Designing a minibinder against a phage-related protein from Xanthomonadaceae

The starting design is an 87-residue minibinder that lays its sixth strand along the target, a phage-related protein from Xanthomonadaceae. All structures here are computed, and every statement about binding is a prediction from those models rather than a measurement.

Target sequence: MRLRLLTSGQWQVAALIDDRDRCEVLEALNALAANKQTEATAAGFRVWWEQIPAEGPRQLSDAVYHRVDAKNEIYEFCKRAHRVLCFEAGGRLIVCSHVMPKGTQKTPKKEVERAVKLKKEYERALVNGGVEIVEDDE

Starting binder sequence: GRAKLKFDEDIDKYRIVAYVKGEKNGEWIEEQKQGEDVEVDVDGNNAIVTFDSSSLPPGDYYVVVELYDVDDPDDAIDAAFVKVRVR

Structure prediction before any mutation:
């Protein structure tokens, strides 16, 4: 399993690189950044990730970062009309599943299940020594 | 003490919540809150937060401002925070 490093700081934030060498989260963030109405949202997620204190993202306000599934410890960053679903992977690492539009007050169960599936795949890959974090080369 | 937090739009239409967080024994805890030691003034896109730095031990703190829809108390729409140093 390969992960793209999105932001480095006291904590690292990364996202899945798929079998086609694409990072869905990075592409979604770039799309938000390319649109005048959403460019501030894209920049704002990056700013929040850079400011995560050493104790972790749970020390940010609940308005910024909160749990959406207690059983599997799935969290989301929420800004304006967008959410980034994620999990805390250990070792001061956050792994993002996907970016989604905020359509309702609660994140749909289907979107949470997608993040849970990725977390389980990550955990299996970790046990087998098959996780690589790819840093931005540019 | 005073901090200025900038947003990407005029914020006077939102319910605004502000507080000051400090680190204690490896945890970030709320040290001061609005209605007690913290006051917030709105100037367009900016939240101007006044807090009582004289009552805080020397160290680093976060001033936090959260925006809520006035009709939806559970749906935070944005937040900003800035690190400030108390000498």
């Amino acid at each position: 399993m390969r992960l793209r490093l999105l932001t480095s700081g006291q904590w690292q934030v990364a996202a899945l690189i798929d079998d086609r060498d694409r990072c869905e989260v990075l592409e979604a963030l770039n799309a938000l950044a390319a649109n005048k109405q959403t460019e501030a949202t894209a920049a704002g997620f990056r700013v929040w990730w850079e400011q995560i204190p050493a104790e972790g993202p749970r020390q940010l306000s609940d308005a910024v970062y909160h749990r959406v599934d207690a059983k599997n410890e799935i969290y989301e960053f929420c800004k304006r009309a967008h959410r980034v679903l994620c999990f805390e992977a250990g070792g001061r690492l956050i792994v993002c599943s996907h970016v989604m539009p905020k359509g309702t007050q609660k994140t749909p169960k289907k979107e949470v299940e997608r993040a849970v599936k990725l977390k389980k795949e990550y955990e299996r890959a970790l046990v087998n020594g098959g996780v690589e974090i790819v840093e931005d080369d540019e | 003490g005073r901090a200025k937090l900038k947003f990407d739009e005029d914020i006077d239409k939102y319910r605004i919540v502000a507080y000051v967080k400090g680190e204690k024994n490896g945890e970030w805890i709320e040290e001061q809150k609005q209605g007690e030691d913290v006051e917030v003034d709105v100037d367009g896109n900016n939240a101007i937060v006044t807090f009582d730095s004289s009552s805080l031990p020397p160290g680093d703190y976060y001033v936090v401002v959260e925006l809520y829809d006035v009709d939806d108390p559970d749906d935070a729409i944005d937040a900003a925070f800035v690190k400030v140093r108390v000498r």

On that strand, Ile77 pairs backbone to backbone with target Arg80, Asp78 forms salt bridges with target Lys79 and Arg80, and Phe81 rests against target Trp48, Gln51 and Leu60. From neighbouring strands, Lys21 hydrogen-bonds to the backbone of target Gln59, and Glu66 to target Ser61. Loops supply further contacts. All replacements are in the binder, and target residues are always identified as such.

1. Lysine 21 to arginine, glutamate 27 to serine, tyrosine 68 to aspartate and aspartate 78 to alanine make predicted binding much weaker. The model cannot place this variant reliably. Alanine cannot keep the salt bridges from Asp78 to target Lys79 and Arg80, a plausible cause, although the other replacements may contribute.

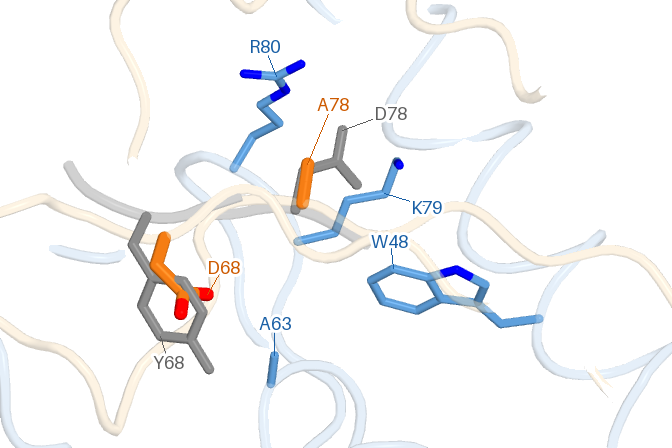
Aspartate 78 to alanine and tyrosine 68 to aspartate, overlaid on the earlier pose near target Trp48, Lys79 and Arg80, with old side chains gray, new ones orange and target residues blue. Each close-up shows one of several predicted models, with close polar atoms joined by dashes; only those that persist from model to model count as bonds in the text.

2. Glutamate 23 to arginine, glycine 26 to histidine, alanine 79 to methionine and phenylalanine 81 to histidine come out far behind in the prediction, with no dependable pose. Arginine removes a like-charge pairing with target Glu55, which seems favorable. However, methionine adds bulk where the binder's backbone bonds to target Trp48, and histidine makes a hydrophobic contact more polar.

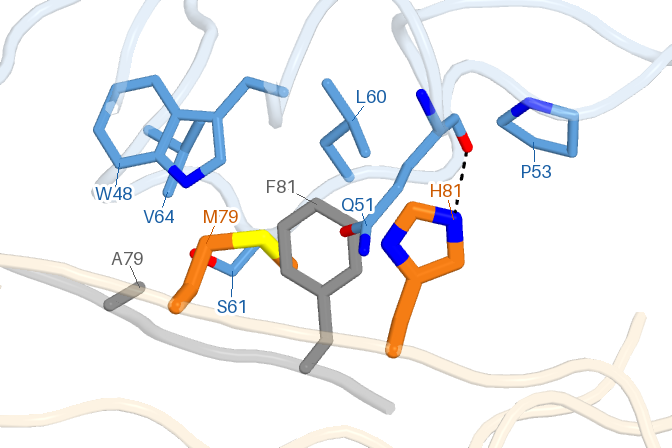
Alanine 79 to methionine and phenylalanine 81 to histidine, near target Trp48, Gln51 and Leu60.

3. Tyrosine 14 to glutamate, aspartate 78 to glutamate, alanine 79 to tyrosine and phenylalanine 81 to arginine greatly underperform in silico. Tyr14 had hydrogen-bonded to target Arg80, and the placement is now uncertain. Position 78 keeps its charge, but a large ring at 79 and a positive charge at 81 may fit poorly beside target Trp48.

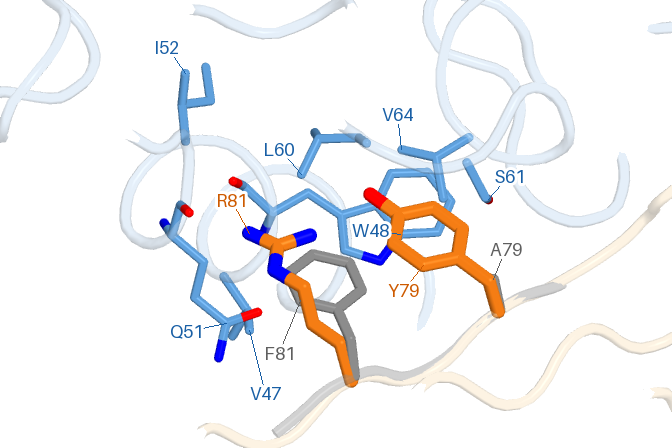
Alanine 79 to tyrosine and phenylalanine 81 to arginine, overlaid on the earlier pose near target Trp48, Leu60 and Val64.

4. Tyrosine 62 to proline, in the fifth strand, is expected to hurt. Tyrosine only grazed target Gln51, whereas proline lies against target Gln59, and Lys83 gains a hydrogen bond to target Gln10. Yet the hydrogen bonds from Trp28 to target Glu55 and from Ala79 to target Trp48 disappear. Proline suits strands poorly and may shift the sheet. The starting design remains the best so far.

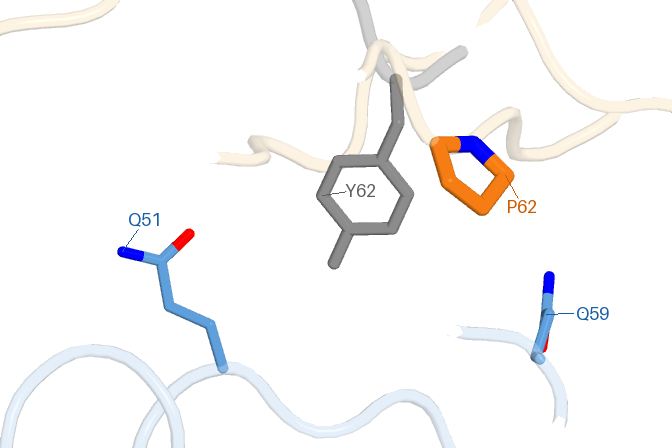
Tyrosine 62 to proline, with target Gln51 and Gln59.

5. With glutamate 9 to aspartate, tryptophan 28 to asparagine, isoleucine 77 to glutamine and phenylalanine 81 to leucine, predicted binding is stronger. Asp9 keeps the salt bridge to target Arg80, and Gln77 keeps the backbone pairing. Asn28 gives up tryptophan's contacts with target Pro53, Glu55 and Gln59. Leu81 trades the ring's packing for a backbone hydrogen bond to target Gln51, and Ala76 gains one to target Lys102. The strand may sit better, though no single replacement can be credited. All four carry forward in the new best design so far.

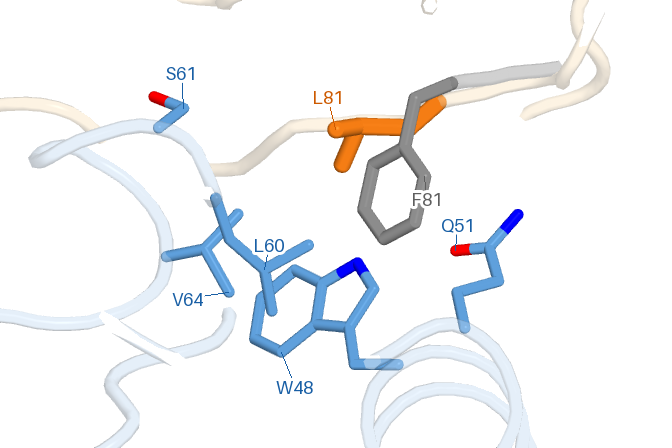
Phenylalanine 81 to leucine, among target Trp48, Gln51 and Leu60.

6. After lysine 21 to tyrosine, glutamate 23 to tyrosine, valine 82 to asparagine and lysine 83 to tyrosine, the modelled interaction gets much weaker. No trustworthy pose emerges. Of the old residues, only Lys21 had a firm contact, its hydrogen bond to the backbone of target Gln59, which a rigid ring may be unable to reproduce.

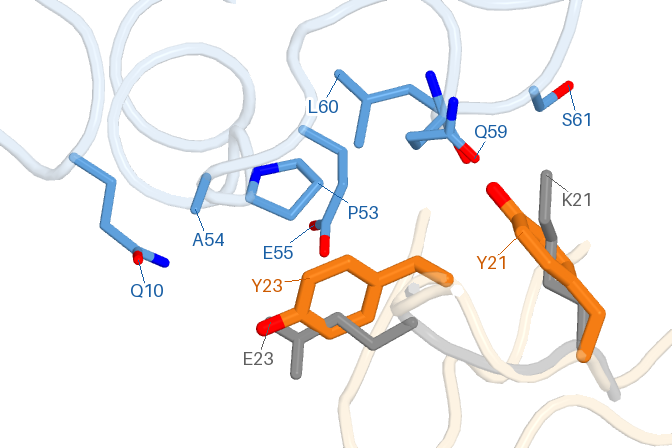
Lysine 21 and glutamate 23 to tyrosine, overlaid on the earlier pose near target Pro53, Glu55 and Gln59.

7. Lysine 21 to proline, glutamate 23 to lysine, glutamate 66 to isoleucine and leucine 81 to asparagine fall far behind in the prediction and leave the binder's position unresolved. Proline and isoleucine cannot make the side-chain hydrogen bonds to target Gln59 and Ser61, and asparagine puts a polar group near a hydrophobic patch. Any of these could matter.

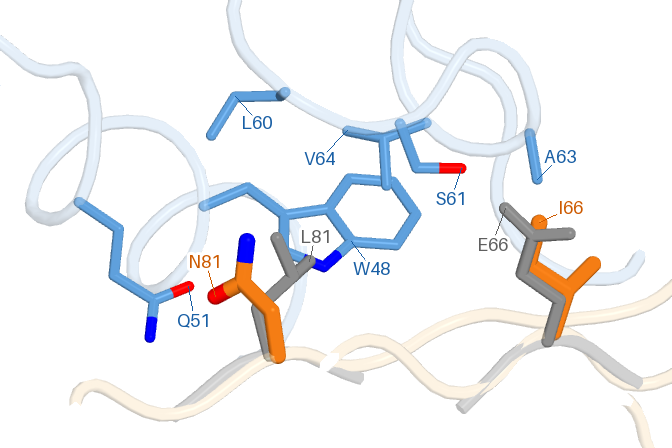
Leucine 81 to asparagine and glutamate 66 to isoleucine, overlaid on the earlier pose near target Trp48, Ser61 and Ala63.

8. Glutamate 66 to leucine is expected to hurt severely. Glutamate hydrogen-bonded to target Ser61 while lying against target Ala63, and with leucine the model finds no convincing arrangement. Leucine has similar bulk but no polar tip, suggesting that the carboxylate is important. The isoleucine in trial 7 had the same shortcoming.

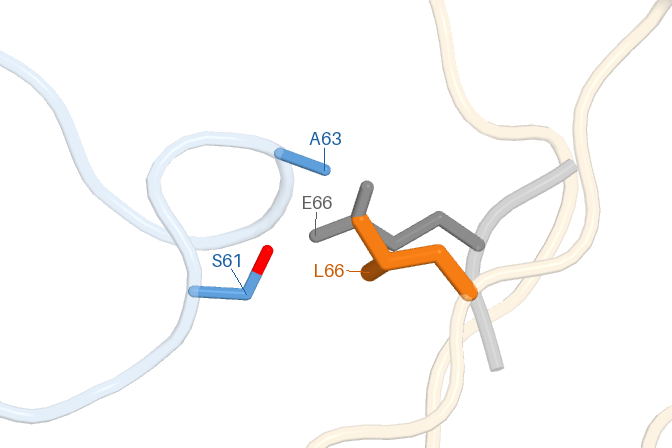
Glutamate 66 to leucine, overlaid on the earlier pose beside target Ser61 and Ala63.

9. Predicted binding is far weaker with glutamate 23 to glutamine, aspartate 75 to tyrosine, aspartate 78 to glutamine and alanine 79 to glycine. The docking becomes uncertain. Asp75 and Asp78 had formed salt bridges with target Lys102 and Lys79, respectively, which neutral side chains cannot do. Glycine may also loosen the sixth strand.

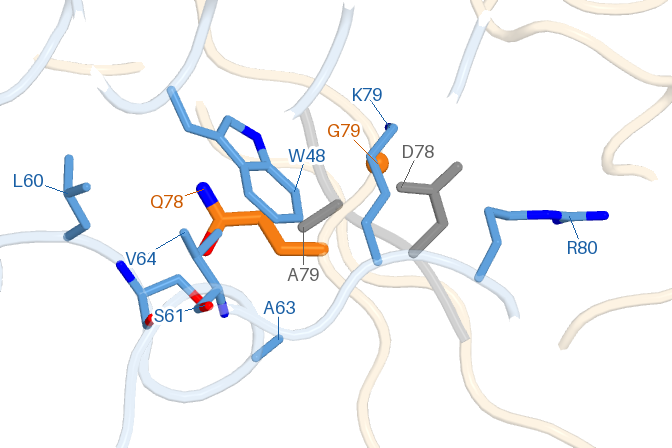
Aspartate 78 to glutamine and alanine 79 to glycine, overlaid on the earlier pose near target Trp48, Lys79 and Arg80.

10. Aspartate 8 to lysine, lysine 24 to leucine, asparagine 25 to phenylalanine and tyrosine 62 to leucine underperform by a wide margin in silico, without a reliable pose. Asp8 sat against target Ala40, and lysine there may be repelled by nearby target Arg80. Leucine also lacks the hydroxyl with which Tyr62, in the best design so far, can bond to the backbone of target Gln51.

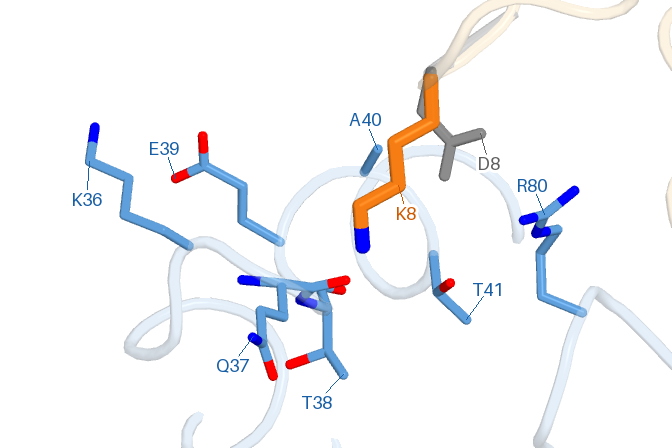
Aspartate 8 to lysine, overlaid on the earlier pose near target Ala40, Thr41 and Arg80.

11. The modelled interaction weakens greatly with aspartate 9 to glutamate, asparagine 25 to glutamate, aspartate 72 to histidine and glutamine 77 to glutamate. Positions 9 and 77 keep their bonds to target Arg80, and Tyr19 gains a hydrogen bond to target Ser61. However, His72 loses aspartate's hydrogen bond to target Gln105, while Asp75 and Ala76 lose their bonds to target Lys102. Detachment of this loop may explain the decline.

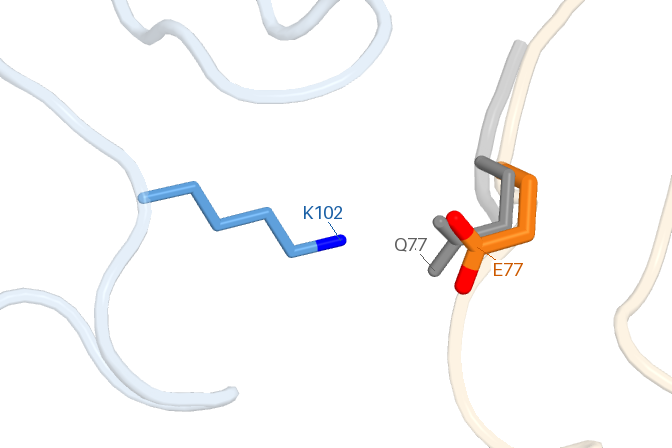
Glutamine 77 to glutamate, with target Lys102.

12. Glutamate 23 to tryptophan, asparagine 25 to alanine, aspartate 74 to tryptophan and aspartate 78 to alanine are expected to hurt badly. The model settles on no clear placement. The first three positions had little contact with the target, so losing the salt bridge from Asp78 to target Lys79 is one suspect, but the bulky rings could also interfere.

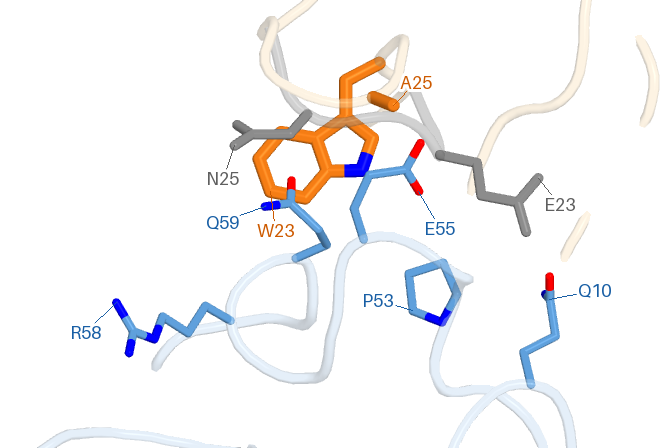
Glutamate 23 to tryptophan and asparagine 25 to alanine, overlaid on the earlier pose near target Pro53, Glu55 and Gln59.

13. Glutamate 23 to isoleucine, glutamate 66 to serine, alanine 79 to methionine and leucine 81 to tyrosine make predicted binding much weaker and the pose unreliable. Serine is polar but may be too short to reach target Ser61. Methionine and tyrosine enlarge the strand's face toward target Trp48 and Val64, possibly crowding it.

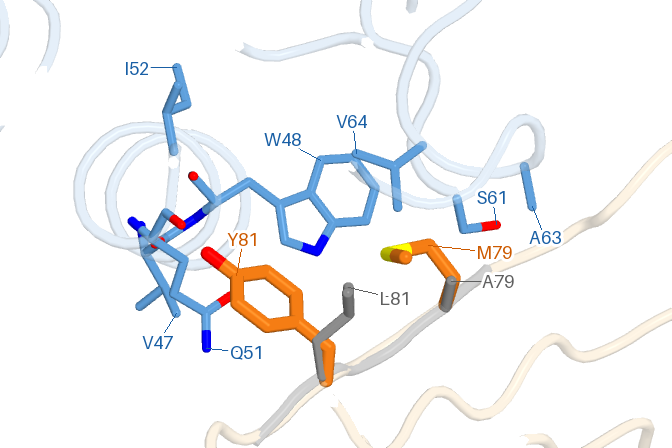
Leucine 81 to tyrosine and alanine 79 to methionine, overlaid on the earlier pose near target Trp48, Gln51 and Val64.

14. Aspartate 74 to tryptophan comes out far behind in the prediction. Aspartate only brushed target Gln105, and tryptophan finds no lasting partner. Asp8 gains contacts with target Gln37, Thr38 and Ala40, but Gln77 loses its backbone pairing with target Arg80, and Ala76 and Asp78 lose packing against target Ala63 and Lys79. A peripheral loop replacement thus appears to dislodge the central strand, which may also bear on trial 12.

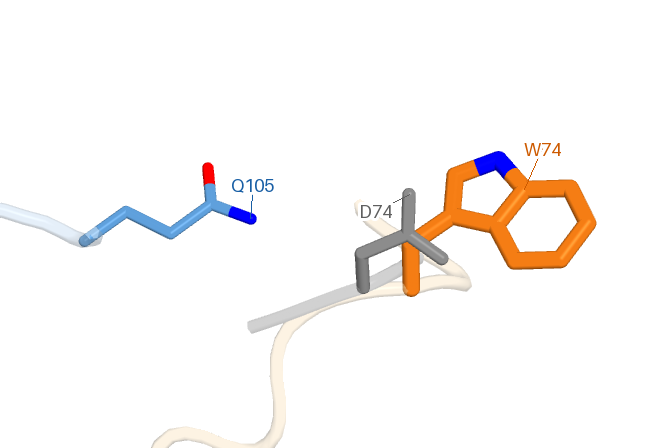
Aspartate 74 to tryptophan, with target Gln105.

15. Aspartate 8 to serine outperforms the best design so far in silico. Aspartate pressed against target Ala40, whereas serine makes only light contact with it and with target Arg80. Elsewhere, Asp74 gains a backbone hydrogen bond to target Gln105. A small neutral residue may let the binder settle better, although the local contacts do not establish why. Serine is carried forward.

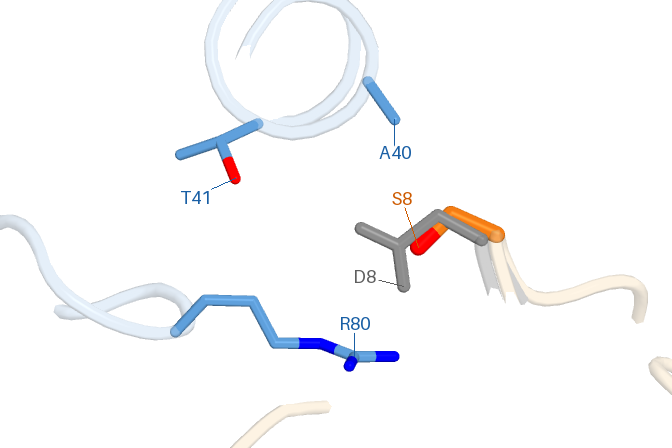
Aspartate 8 to serine, near target Ala40, Thr41 and Arg80.

16. With lysine 21 to glutamate, the modelled interaction gets far weaker, and no credible pose remains. Lysine donated a hydrogen bond to the backbone of target Gln59, which a carboxylate cannot do. Earlier variants with arginine, tyrosine or proline here also fell behind, alongside other replacements, so lysine's shape may matter as well as its charge.

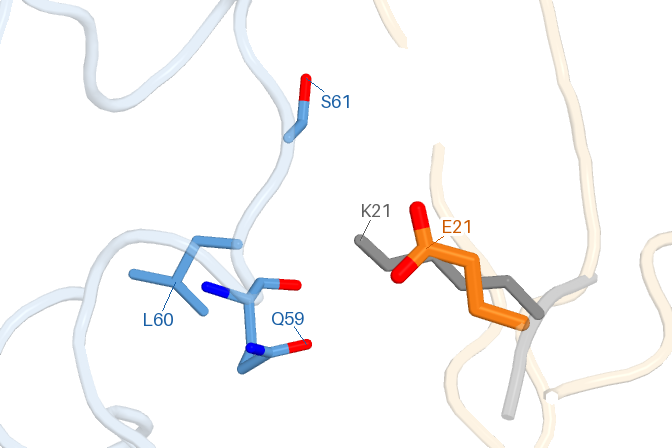
Lysine 21 to glutamate, overlaid on the earlier pose near target Gln59, Leu60 and Ser61.

The best design overall comes from trial 15. It carries Ser8, Asp9, Asn28, Gln77 and Leu81, and its predicted binding is far stronger than that of the starting design, with a confidently modelled interface.

Final binder sequence: GRAKLKFSDDIDKYRIVAYVKGEKNGENIEEQKQGEDVEVDVDGNNAIVTFDSSSLPPGDYYVVVELYDVDDPDDAQDAALVKVRVR

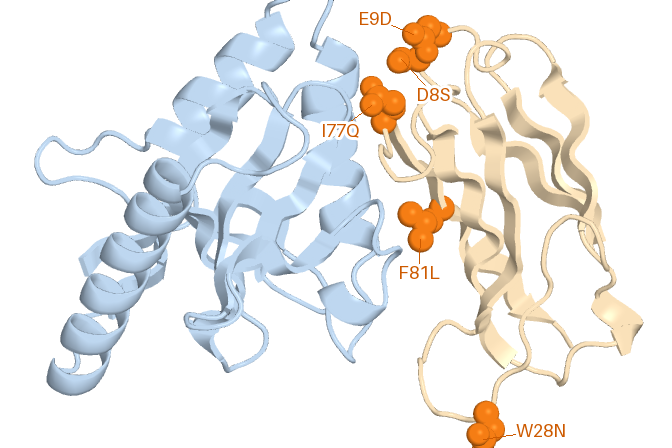
The final complex, with the target pale blue, the binder pale orange and side chains that differ from the start as orange spheres.

For this target, the predictions favor a strand held by backbone hydrogen bonds from Gln77, Ala79 and Leu81 to target Arg80, Trp48 and Gln51, respectively. Around it they favor acidic side chains: Asp9 for target Arg80, Asp78 for target Lys79 and Arg80, and Asp75 for target Lys102. Tyr14 and Tyr62 add hydrogen bonds to target Arg80 and Gln51, and Lys24 pairs with target Glu55.

Single replacements give the clearest support for Lys21 as a donor to target Gln59, Glu66 as a long polar partner for target Ser61, and a small neutral residue at position 8. They argue against proline at 62 and tryptophan at 74. More tentatively, since the evidence comes from combined replacements, the predictions favor keeping alanine at 79 and leucine at 81, and avoiding extra bulk there or loss of the charges at 75 and 78.